Biochemist: The target is a bacterial DUF503 domain-containing protein, with this sequence: MIVGVQIELFLPACQNLKEKRAIVKSLIAKLRSRFNVSAAEVAYYEQWQRTVLGIAAVANEMSFLQQEMQAVVRFVENHPDAELIRVDTEYYE

The starting binder is a nanobody, numbered sequentially along its chain: QVQLVESGGALVQPGGSLRLSCAASGFTFSNFNVNWYRQAPGKEREWVAAIKYYRGYTTYEDSVKGRFTISRDDARNTVYLQMNSLKPEDTAVYYCAARRVVDNNRDPDIDSSIHWGQGTQVTVSS

Here is the predicted structure of the unmutated complex.
């Protein structure tokens, strides 16, 4: 079973692309270290205040994937400098 | 039918204080992230402060940190900006902006666009 989630974020305090990339790289690294997931920026690479994170996981139990993705979304929401805009979740059984 | 109305802008002396309000109608702030912006004449609009729907986390632009406090009162459907130790460079039109958090499992067709208020004038002058 596979899950994909895209998380669109707004970064109101970012003033340049270097600051945005530092936040994005930090989030991706923490996601990879705290969860058993693949993660990458998948959109808005050149915008200072906008990004989409793509996150994927695989497991043999649907309930585990659902709990893992809820924890991933809450982890991203806990970042003080990032506002969640949109969460798009797809499951592949 | 969604409206944001800012109020509380005034003329104040340097070192003075003001509290701005942003009242919502046609929706509730409970699932919205709210930001304050300001725009001085001849300058680009700049971000000032944010309050998140999630746990009410706040963030501030560096030049206002320690002087400004953003807060929300969901019972009154209002967000506030308390501005202390005002300086002439704080002179601007202040705007609130609200954006809804969207989850495709609950709200597959909901628009996540920003809603803006009309602005309120703050003038800091001796």
């Amino acid at each position: 079973m596979i899950v994909g989630v895209q998380i669109e974020l707004f970064l109101p305090a970012c003033q340049n692309l270097k600051e945005k990339r530092a936040i994005v790289k930090s989030l991706i690294a923490k996601l990879r270290s705290r969860f058993n997931v693949s993660a990458a920026e998948v959109a808005y690479y050149e915008q200072w205040q906008r990004t989409v994170l793509g996150i994927a996981a695989v497991a043999n139990e649907m309930s585990f994937l659902q709990q893992e993705m809820q924890a991933v979304v809450r982890f991203v929401e806990n970042h003080p400098d990032a506002e969640l805009i949109r969460v798009d979740t797809e499951y592949y059984e | 039918q969604v409206q944001l109305v800012e109020s509380g802008g005034a003329l104040v002396q340097p070192g003075g204080s003001l509290r701005l309000s942003c009242a919502a109608s046609g929706f509730t702030f409970s699932n919205f992230n709210v930001n304050w912006y300001r725009q001085a004449p001849g300058k680009e609009r700049e971000w000032v402060a944010a309050i998140k729907y999630y746990r009410g986390y706040t963030t501030y632009e560096d030049s206002v940190k320690g002087r400004f406090t953003i807060s929300r009162d969901d019972a009154r459907n209002t967000v506030y900006l308390q501005m202390n130790s005002l300086k002439p460079e704080d002179t601007a039109v202040y705007y609130c902006a609200a954006r809804r958090v969207v989850d495709n499992n609950r709200d597959p067709d909901i628009d996540s666009s920003i809603h803006w208020g009309q602005g309120t004038q703050v003038t800091v002058s001796s």

Every structure and outcome we discuss is a prediction, and none rests on measured binding.

The first candidate is R55E/I110P. What do those binder residues touch, and how does it fare?

Structural biologist: Arg55 in CDR2 has no consistent target contact, and Ile110 in CDR3 only grazes the target's Arg86. The candidate ranks worse, so the starting design remains our baseline. The model cannot place the variant reliably. Charge reversal or a loop stiffened by proline could be responsible, but the two cannot be separated here.

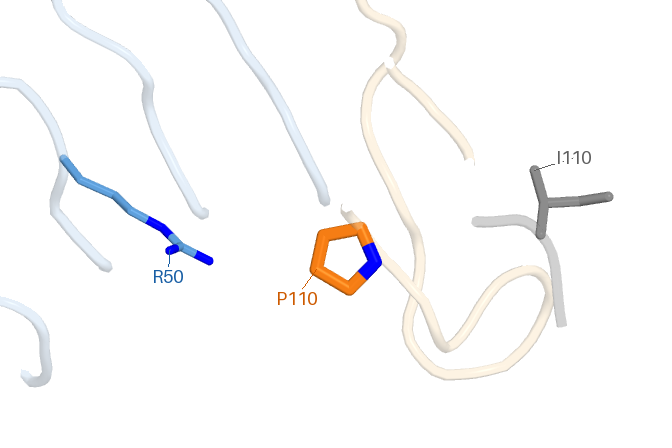
I110P is overlaid on the earlier pose near target Arg50, with the old side chain gray, the new one orange and target residues blue. Here and below, any dashes link polar atoms that lie close in one sampled model; only those that persist from model to model count as bonds in the text.

Biochemist: What about V102T, in CDR3?

Structural biologist: Val102 forms backbone-to-backbone hydrogen bonds with target Ile85 and Val87 and rests against Arg86 between them. Threonine is predicted to bind far worse, and no dependable pose emerges. The two side chains are similar in shape, so the added hydroxyl may be poorly accommodated where the loop pairs with the target's strand.

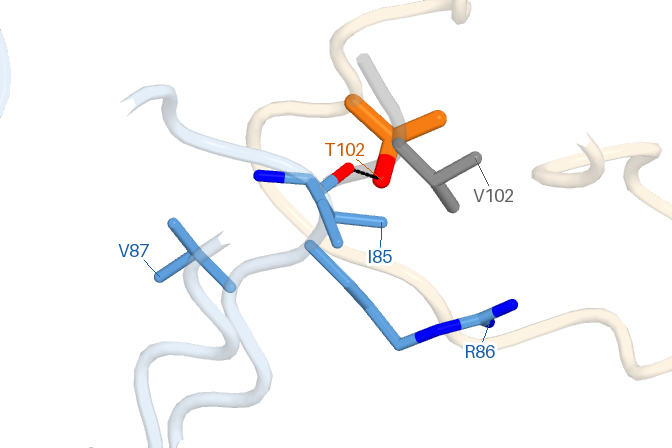
V102T is shown with target Ile85, Arg86 and Val87.

Biochemist: And S112T, further along that loop?

Structural biologist: Ser112 just brushes the target's Ile85. The calculation favors this change, and it enters the baseline. Thr112 sits against Ile85, probably because its extra methyl group reaches that hydrophobic side chain. Elsewhere, binder Asn104 gains a hydrogen bond to target Thr89, the backbone of binder Asn105 bonds to target Arg86, and binder Arg106 forms a salt bridge with target Glu90.

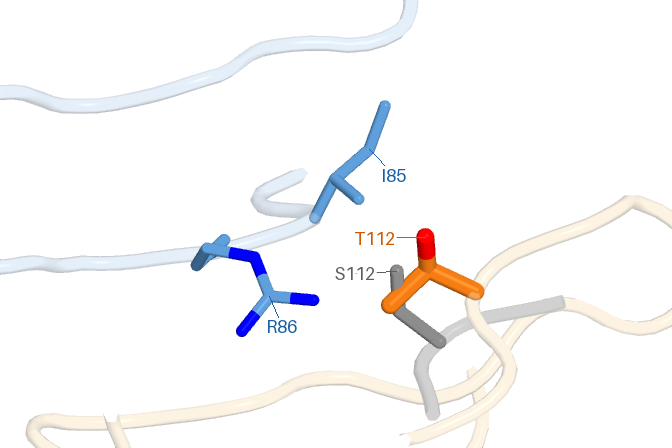
S112T appears beside target Ile85 and Arg86.

Biochemist: How does N33L/R99D compare?

Structural biologist: Asn33 in CDR1 lies against target Glu83 and hydrogen-bonds to the backbone of target Leu84. Arg99 in CDR3 contacts target Ile85, close to the like charge of target Arg50. This candidate ranks far worse and has no trustworthy pose. Leucine's side chain cannot hydrogen-bond, and aspartate lacks arginine's reach, so either change could be costly.

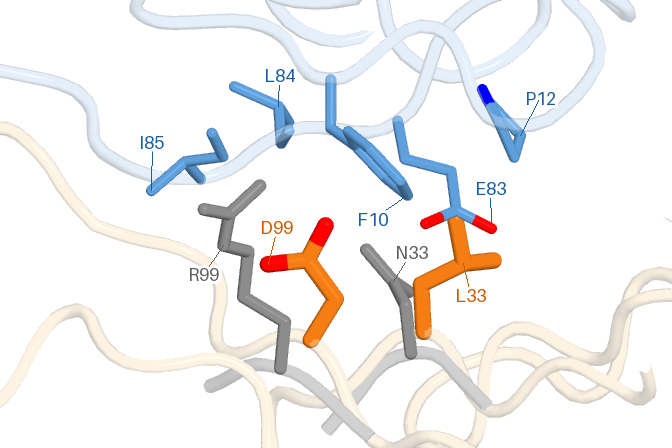
N33L/R99D is overlaid on the earlier pose, with target Phe10, Pro12, Glu83, Leu84 and Ile85.

Biochemist: What happens with N105I?

Structural biologist: Asn105 in CDR3 bonds through its backbone to target Arg86. By the model, the candidate is less likely to bind. Isoleucine only skims the target's Arg86 and Asp88, and the hydrogen bond is gone. Its branched side chain may discourage the loop shape that the bond requires.

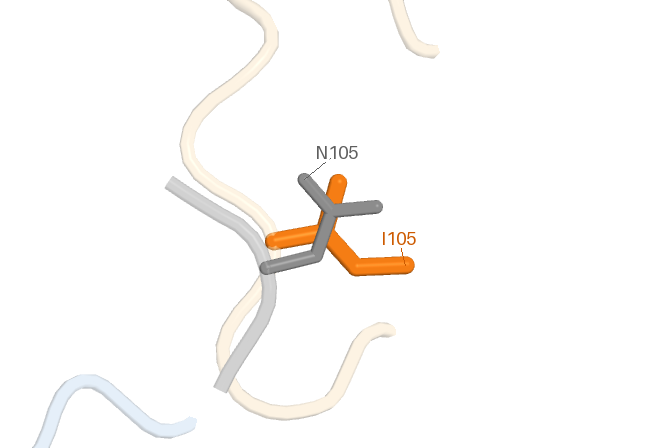
N105I is shown with no target residue close enough to draw.

Biochemist: And next door, R106G?

Structural biologist: In this baseline, Arg106 makes the salt bridge to target Glu90. The change is strongly disfavored by the calculation, which leaves the binder's placement uncertain. Glycine removes the positive charge and frees the backbone, and either effect might unsettle CDR3 in this setting.

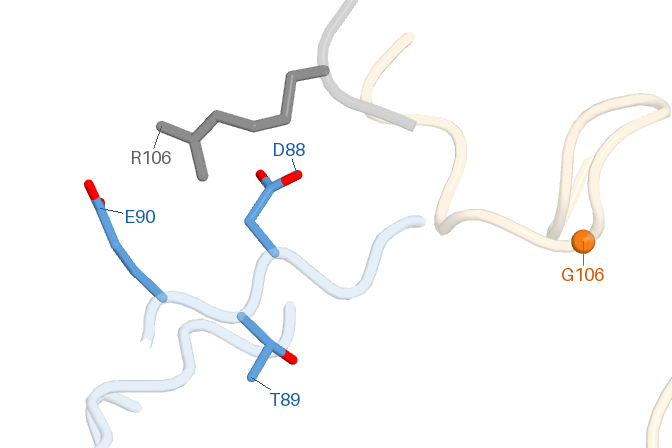
R106G is overlaid on the earlier pose near target Asp88, Thr89 and Glu90.

Biochemist: What does T112W do?

Structural biologist: Thr112 rests against the target's Ile85. With tryptophan, the nanobody is predicted to bind much worse. There is no reliable complex to inspect, but a plausible reading is that a space suited to threonine's methyl group cannot take an indole ring.

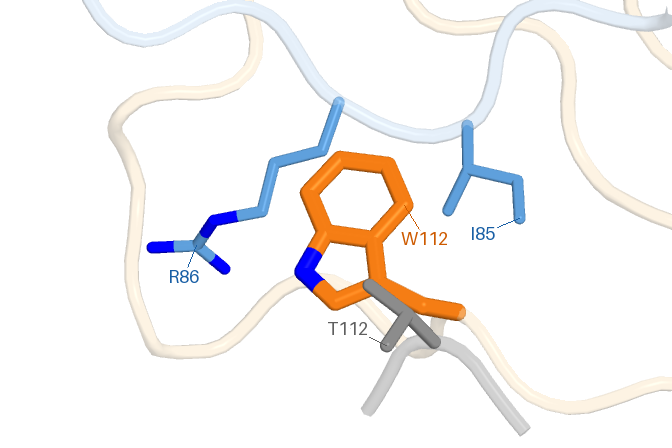
T112W is drawn with target Ile85 and Arg86.

Biochemist: Over in CDR2, how does Y57L fare?

Structural biologist: Tyr57 leans on Asn78, in a target helix, and also hydrogen-bonds to it. Leucine ranks better, so the baseline now carries Y57L/S112T. Leu57 keeps the packing against Asn78 without the hydrogen bond. That suggests the bond is dispensable, though the contacts do not explain why leucine comes out ahead.

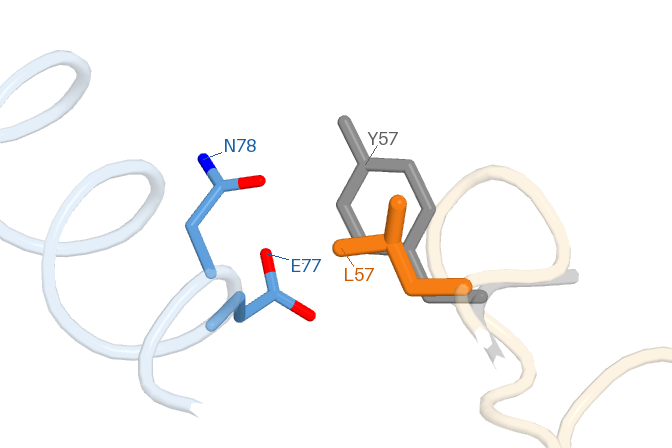
Y57L is shown beside target Glu77 and Asn78.

Biochemist: What about A50N/T112H?

Structural biologist: Ala50 in CDR2 makes marginal contact with target Glu83, while Thr112 meets target Ile85. The model rates this pair far less likely to bind and settles on no convincing pose. Histidine may crowd position 112, as suspected for tryptophan, but the larger, polar residue at position 50 could also contribute.

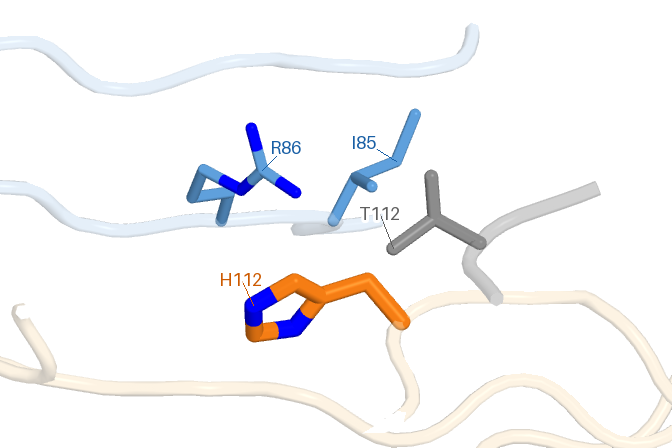
T112H appears with target Ile85 and Arg86.

Biochemist: How does N33S do?

Structural biologist: Asn33 touches target Glu83 and bonds to the backbone of target Leu84. Serine ranks far worse. It still meets Glu83 but loses the hydrogen bond, probably because it is too short to reach. Binder Arg106 picks up a contact with target Glu90, which evidently does not compensate.

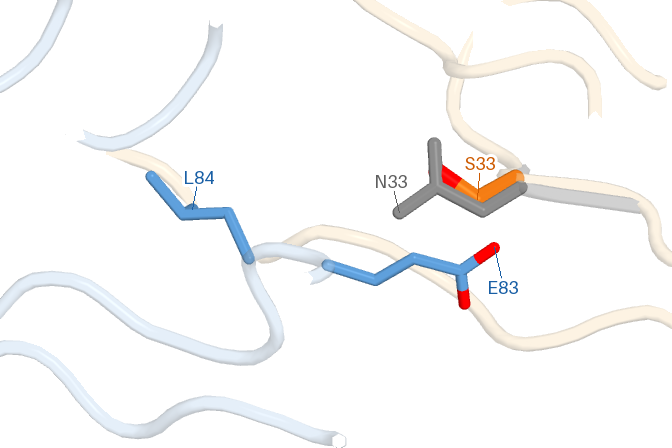
N33S is drawn beside target Glu83 and Leu84.

Biochemist: And N33Q at the same position?

Structural biologist: The comparison is again with asparagine and its contacts to target Glu83 and Leu84. The calculation heavily disfavors glutamine. Contact with Glu83 survives, but the Leu84 bond does not, and binder Arg55 now lies near the similarly charged target Arg74. Glutamine offers the same amide on a longer arm, so exact placement seems to matter.

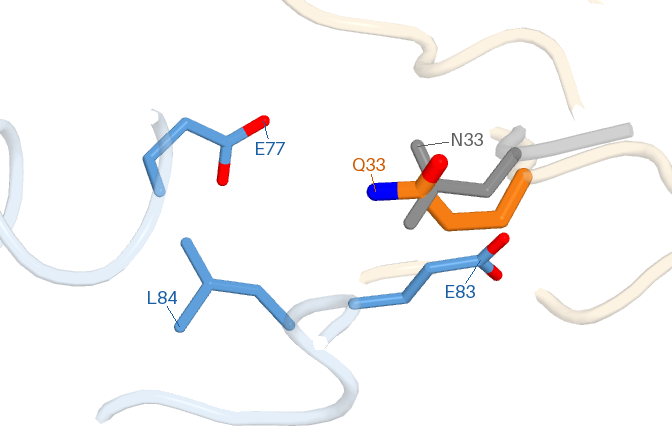
N33Q is shown with target Glu77, Glu83 and Leu84.

Biochemist: What comes of L57Y/V101L?

Structural biologist: Leu57 contacts target Asn78, and Val101 in CDR3 sits against target Leu84. This candidate is predicted to bind far worse. Tyr57 recovers its hydrogen bond to Asn78, and Leu101 reaches target Ile85 as well as Leu84, so extra contacts are no guarantee. Tyrosine already ranks below leucine at position 57, and added bulk at 101 may also strain the neighboring backbone pairing.

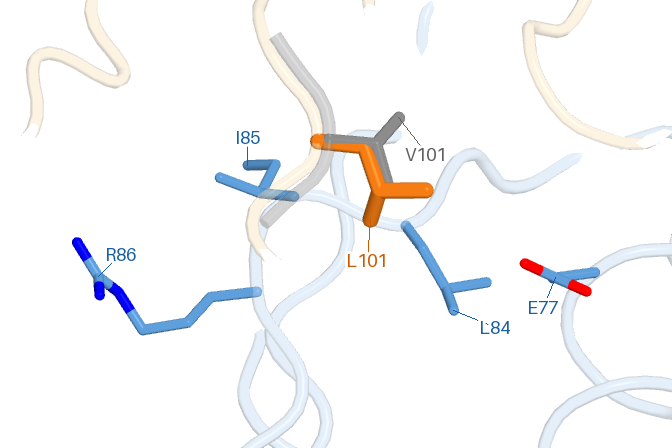
V101L appears among target Glu77, Leu84, Ile85 and Arg86.

Biochemist: What is the effect of R100E?

Structural biologist: Arg100 in CDR3 has only a glancing contact with target Ile85. Glutamate ranks worse. It touches Ile85 just as lightly, so the direct contacts offer no explanation. The charge reversal might act on the loop's own shape or over a longer distance.

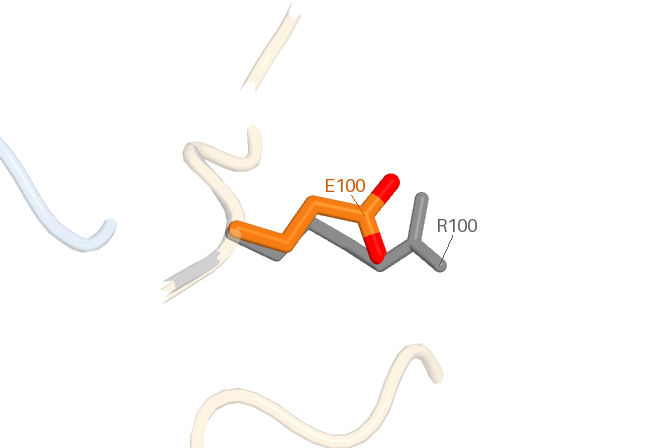
R100E is pictured with no target residue near enough to include.

Biochemist: How about V102W?

Structural biologist: Val102 pairs its backbone with target Ile85 and Val87 and lies against target Arg86. The model makes the tryptophan variant less likely to bind. The backbone bonds and Arg86 contact persist, and packing extends to Val87, so no lost contact accounts for it. Taken with the threonine result, this suggests a preference for a compact, nonpolar side chain.

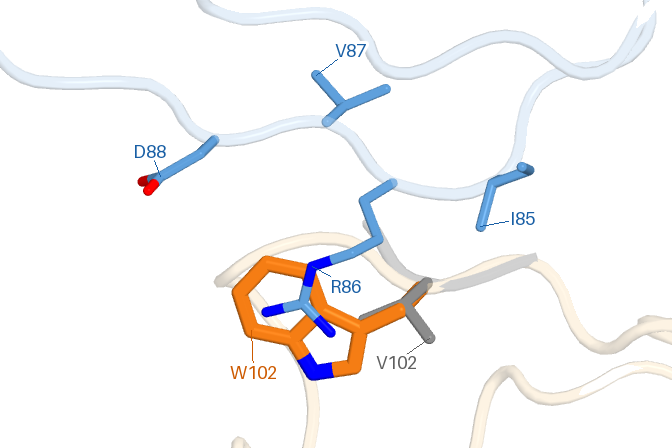
V102W is shown along target Ile85, Arg86, Val87 and Asp88.

Biochemist: Back in CDR1, what does N33D do?

Structural biologist: Asn33 donates its hydrogen bond to the target's Leu84 backbone, alongside target Glu83. Aspartate is disfavored by the calculation, though less severely than serine or glutamine. It keeps touching Glu83, but brings a negative charge next to it and loses the bond. Preserving asparagine's shape may soften the loss of the donor.

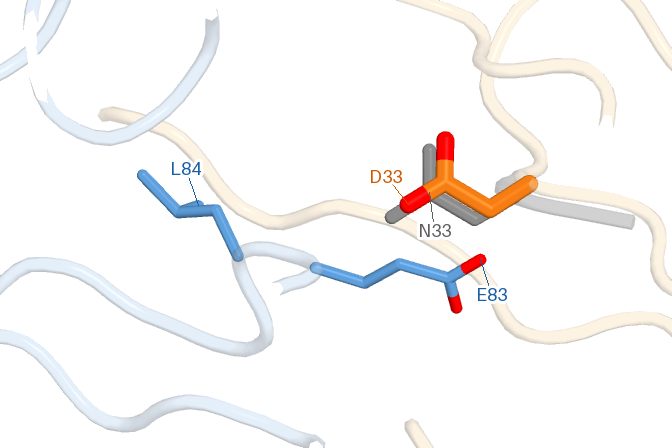
N33D is drawn with target Glu83 and Leu84.

Biochemist: How does D103L/R106G, in CDR3, compare?

Structural biologist: Asp103 scarcely reaches target Val87, and in the current baseline Arg106 has no persistent target contact. The pair is predicted to bind better, and both changes join the baseline. Leu103 settles against Val87, and the Gly106 backbone hydrogen-bonds to target Arg86. Binder Tyr53 gains packing and a hydrogen bond with target Glu77, although binder Tyr54 loses contact with target Arg74 and binder Arg99 approaches the positive target Arg50.

Leucine plausibly suits the hydrophobic valine better than aspartate does. Glycine may be tolerated now because there is no steady salt bridge to lose, unlike when R106G stands alone. Neither change is isolated on this baseline, so the credit belongs to the pair.

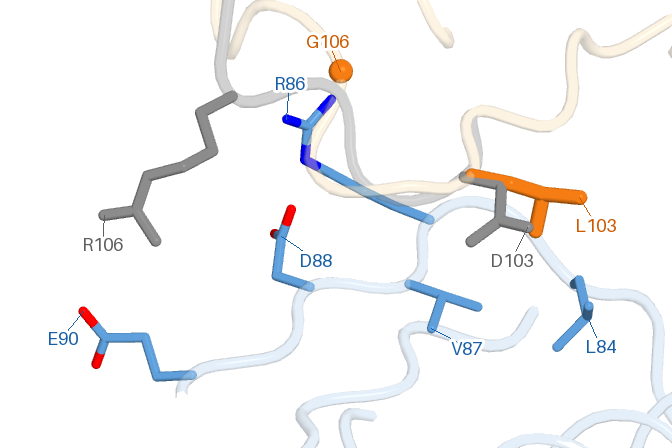
D103L/R106G appears with target Leu84, Arg86, Val87, Asp88 and Glu90.

Biochemist: And L57V/V102Y?

Structural biologist: Leu57 rests on target Asn78, while Val102 bonds to the backbone of target Ile85 and Val87 and contacts target Arg86. The candidate ranks much worse. Tyr102 retains those interactions, but Val57 no longer holds Asn78. Binder Gly106 and Asp107 lose their backbone bonds to Arg86, and binder Asn35 loses contact with target Pro12. Valine may be too short and tyrosine may displace the loop, with their shares unknown.

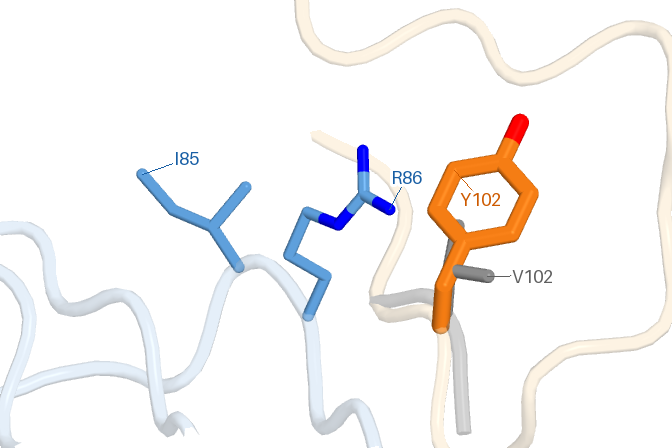
V102Y is shown next to target Ile85 and Arg86.

Biochemist: Which design is best overall?

Structural biologist: The one carrying Y57L/D103L/R106G/S112T, which ranks far better than the start and has a confidently predicted interface. Its sequence is: QVQLVESGGALVQPGGSLRLSCAASGFTFSNFNVNWYRQAPGKEREWVAAIKYYRGLTTYEDSVKGRFTISRDDARNTVYLQMNSLKPEDTAVYYCAARRVVLNNGDPDIDTSIHWGQGTQVTVSS

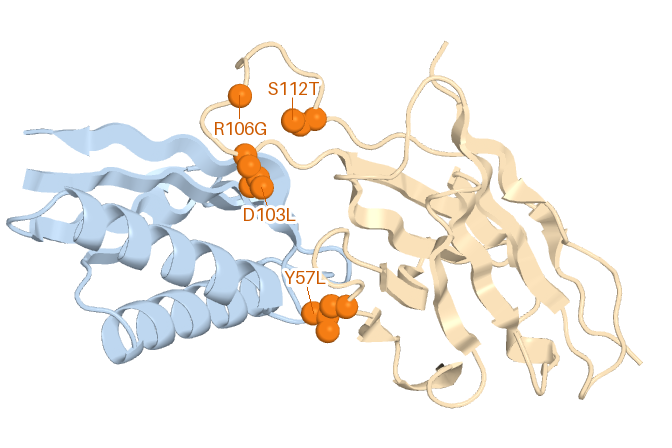
The whole final complex shows the target in pale blue and the binder in pale orange, with side chains that differ from the start as orange spheres.

Biochemist: So what does this target want from a binder?

Structural biologist: The predictions favor a CDR3 that pairs with the target's strand around Ile85 to Val87. Binder residues 102 and 105 make the backbone-to-backbone bonds, while the backbones of 106 and 107 engage target Arg86. Modest side chains cover the strand's hydrophobic residues: binder Val101 on target Leu84, Thr112 on Ile85 and Leu103 on Val87. Valine is preferred at 102 and asparagine at 105, and Leu103 and Gly106 are favored together.

In CDR1, the model wants asparagine at 33 to bond with the target's Leu84 backbone, while binder Asn35 bonds to target Glu83. In CDR2, it favors leucine at 57 against target Asn78. Binder Lys52 bonds to the backbone of target Glu77, His79 and Ala82, and framework Trp47 covers target Pro12 and Ala13, though no candidate tests those two positions.

The calculations argue against replacing binder Asn33, putting polar or aromatic side chains at 102, adding bulk at 112, placing isoleucine at 105 or reversing the charge at 100. They also disfavor removing Arg106 while it holds a salt bridge. Overall, they appear to reward side chains that fit closely and preserve the hydrogen bonds along the target's strand.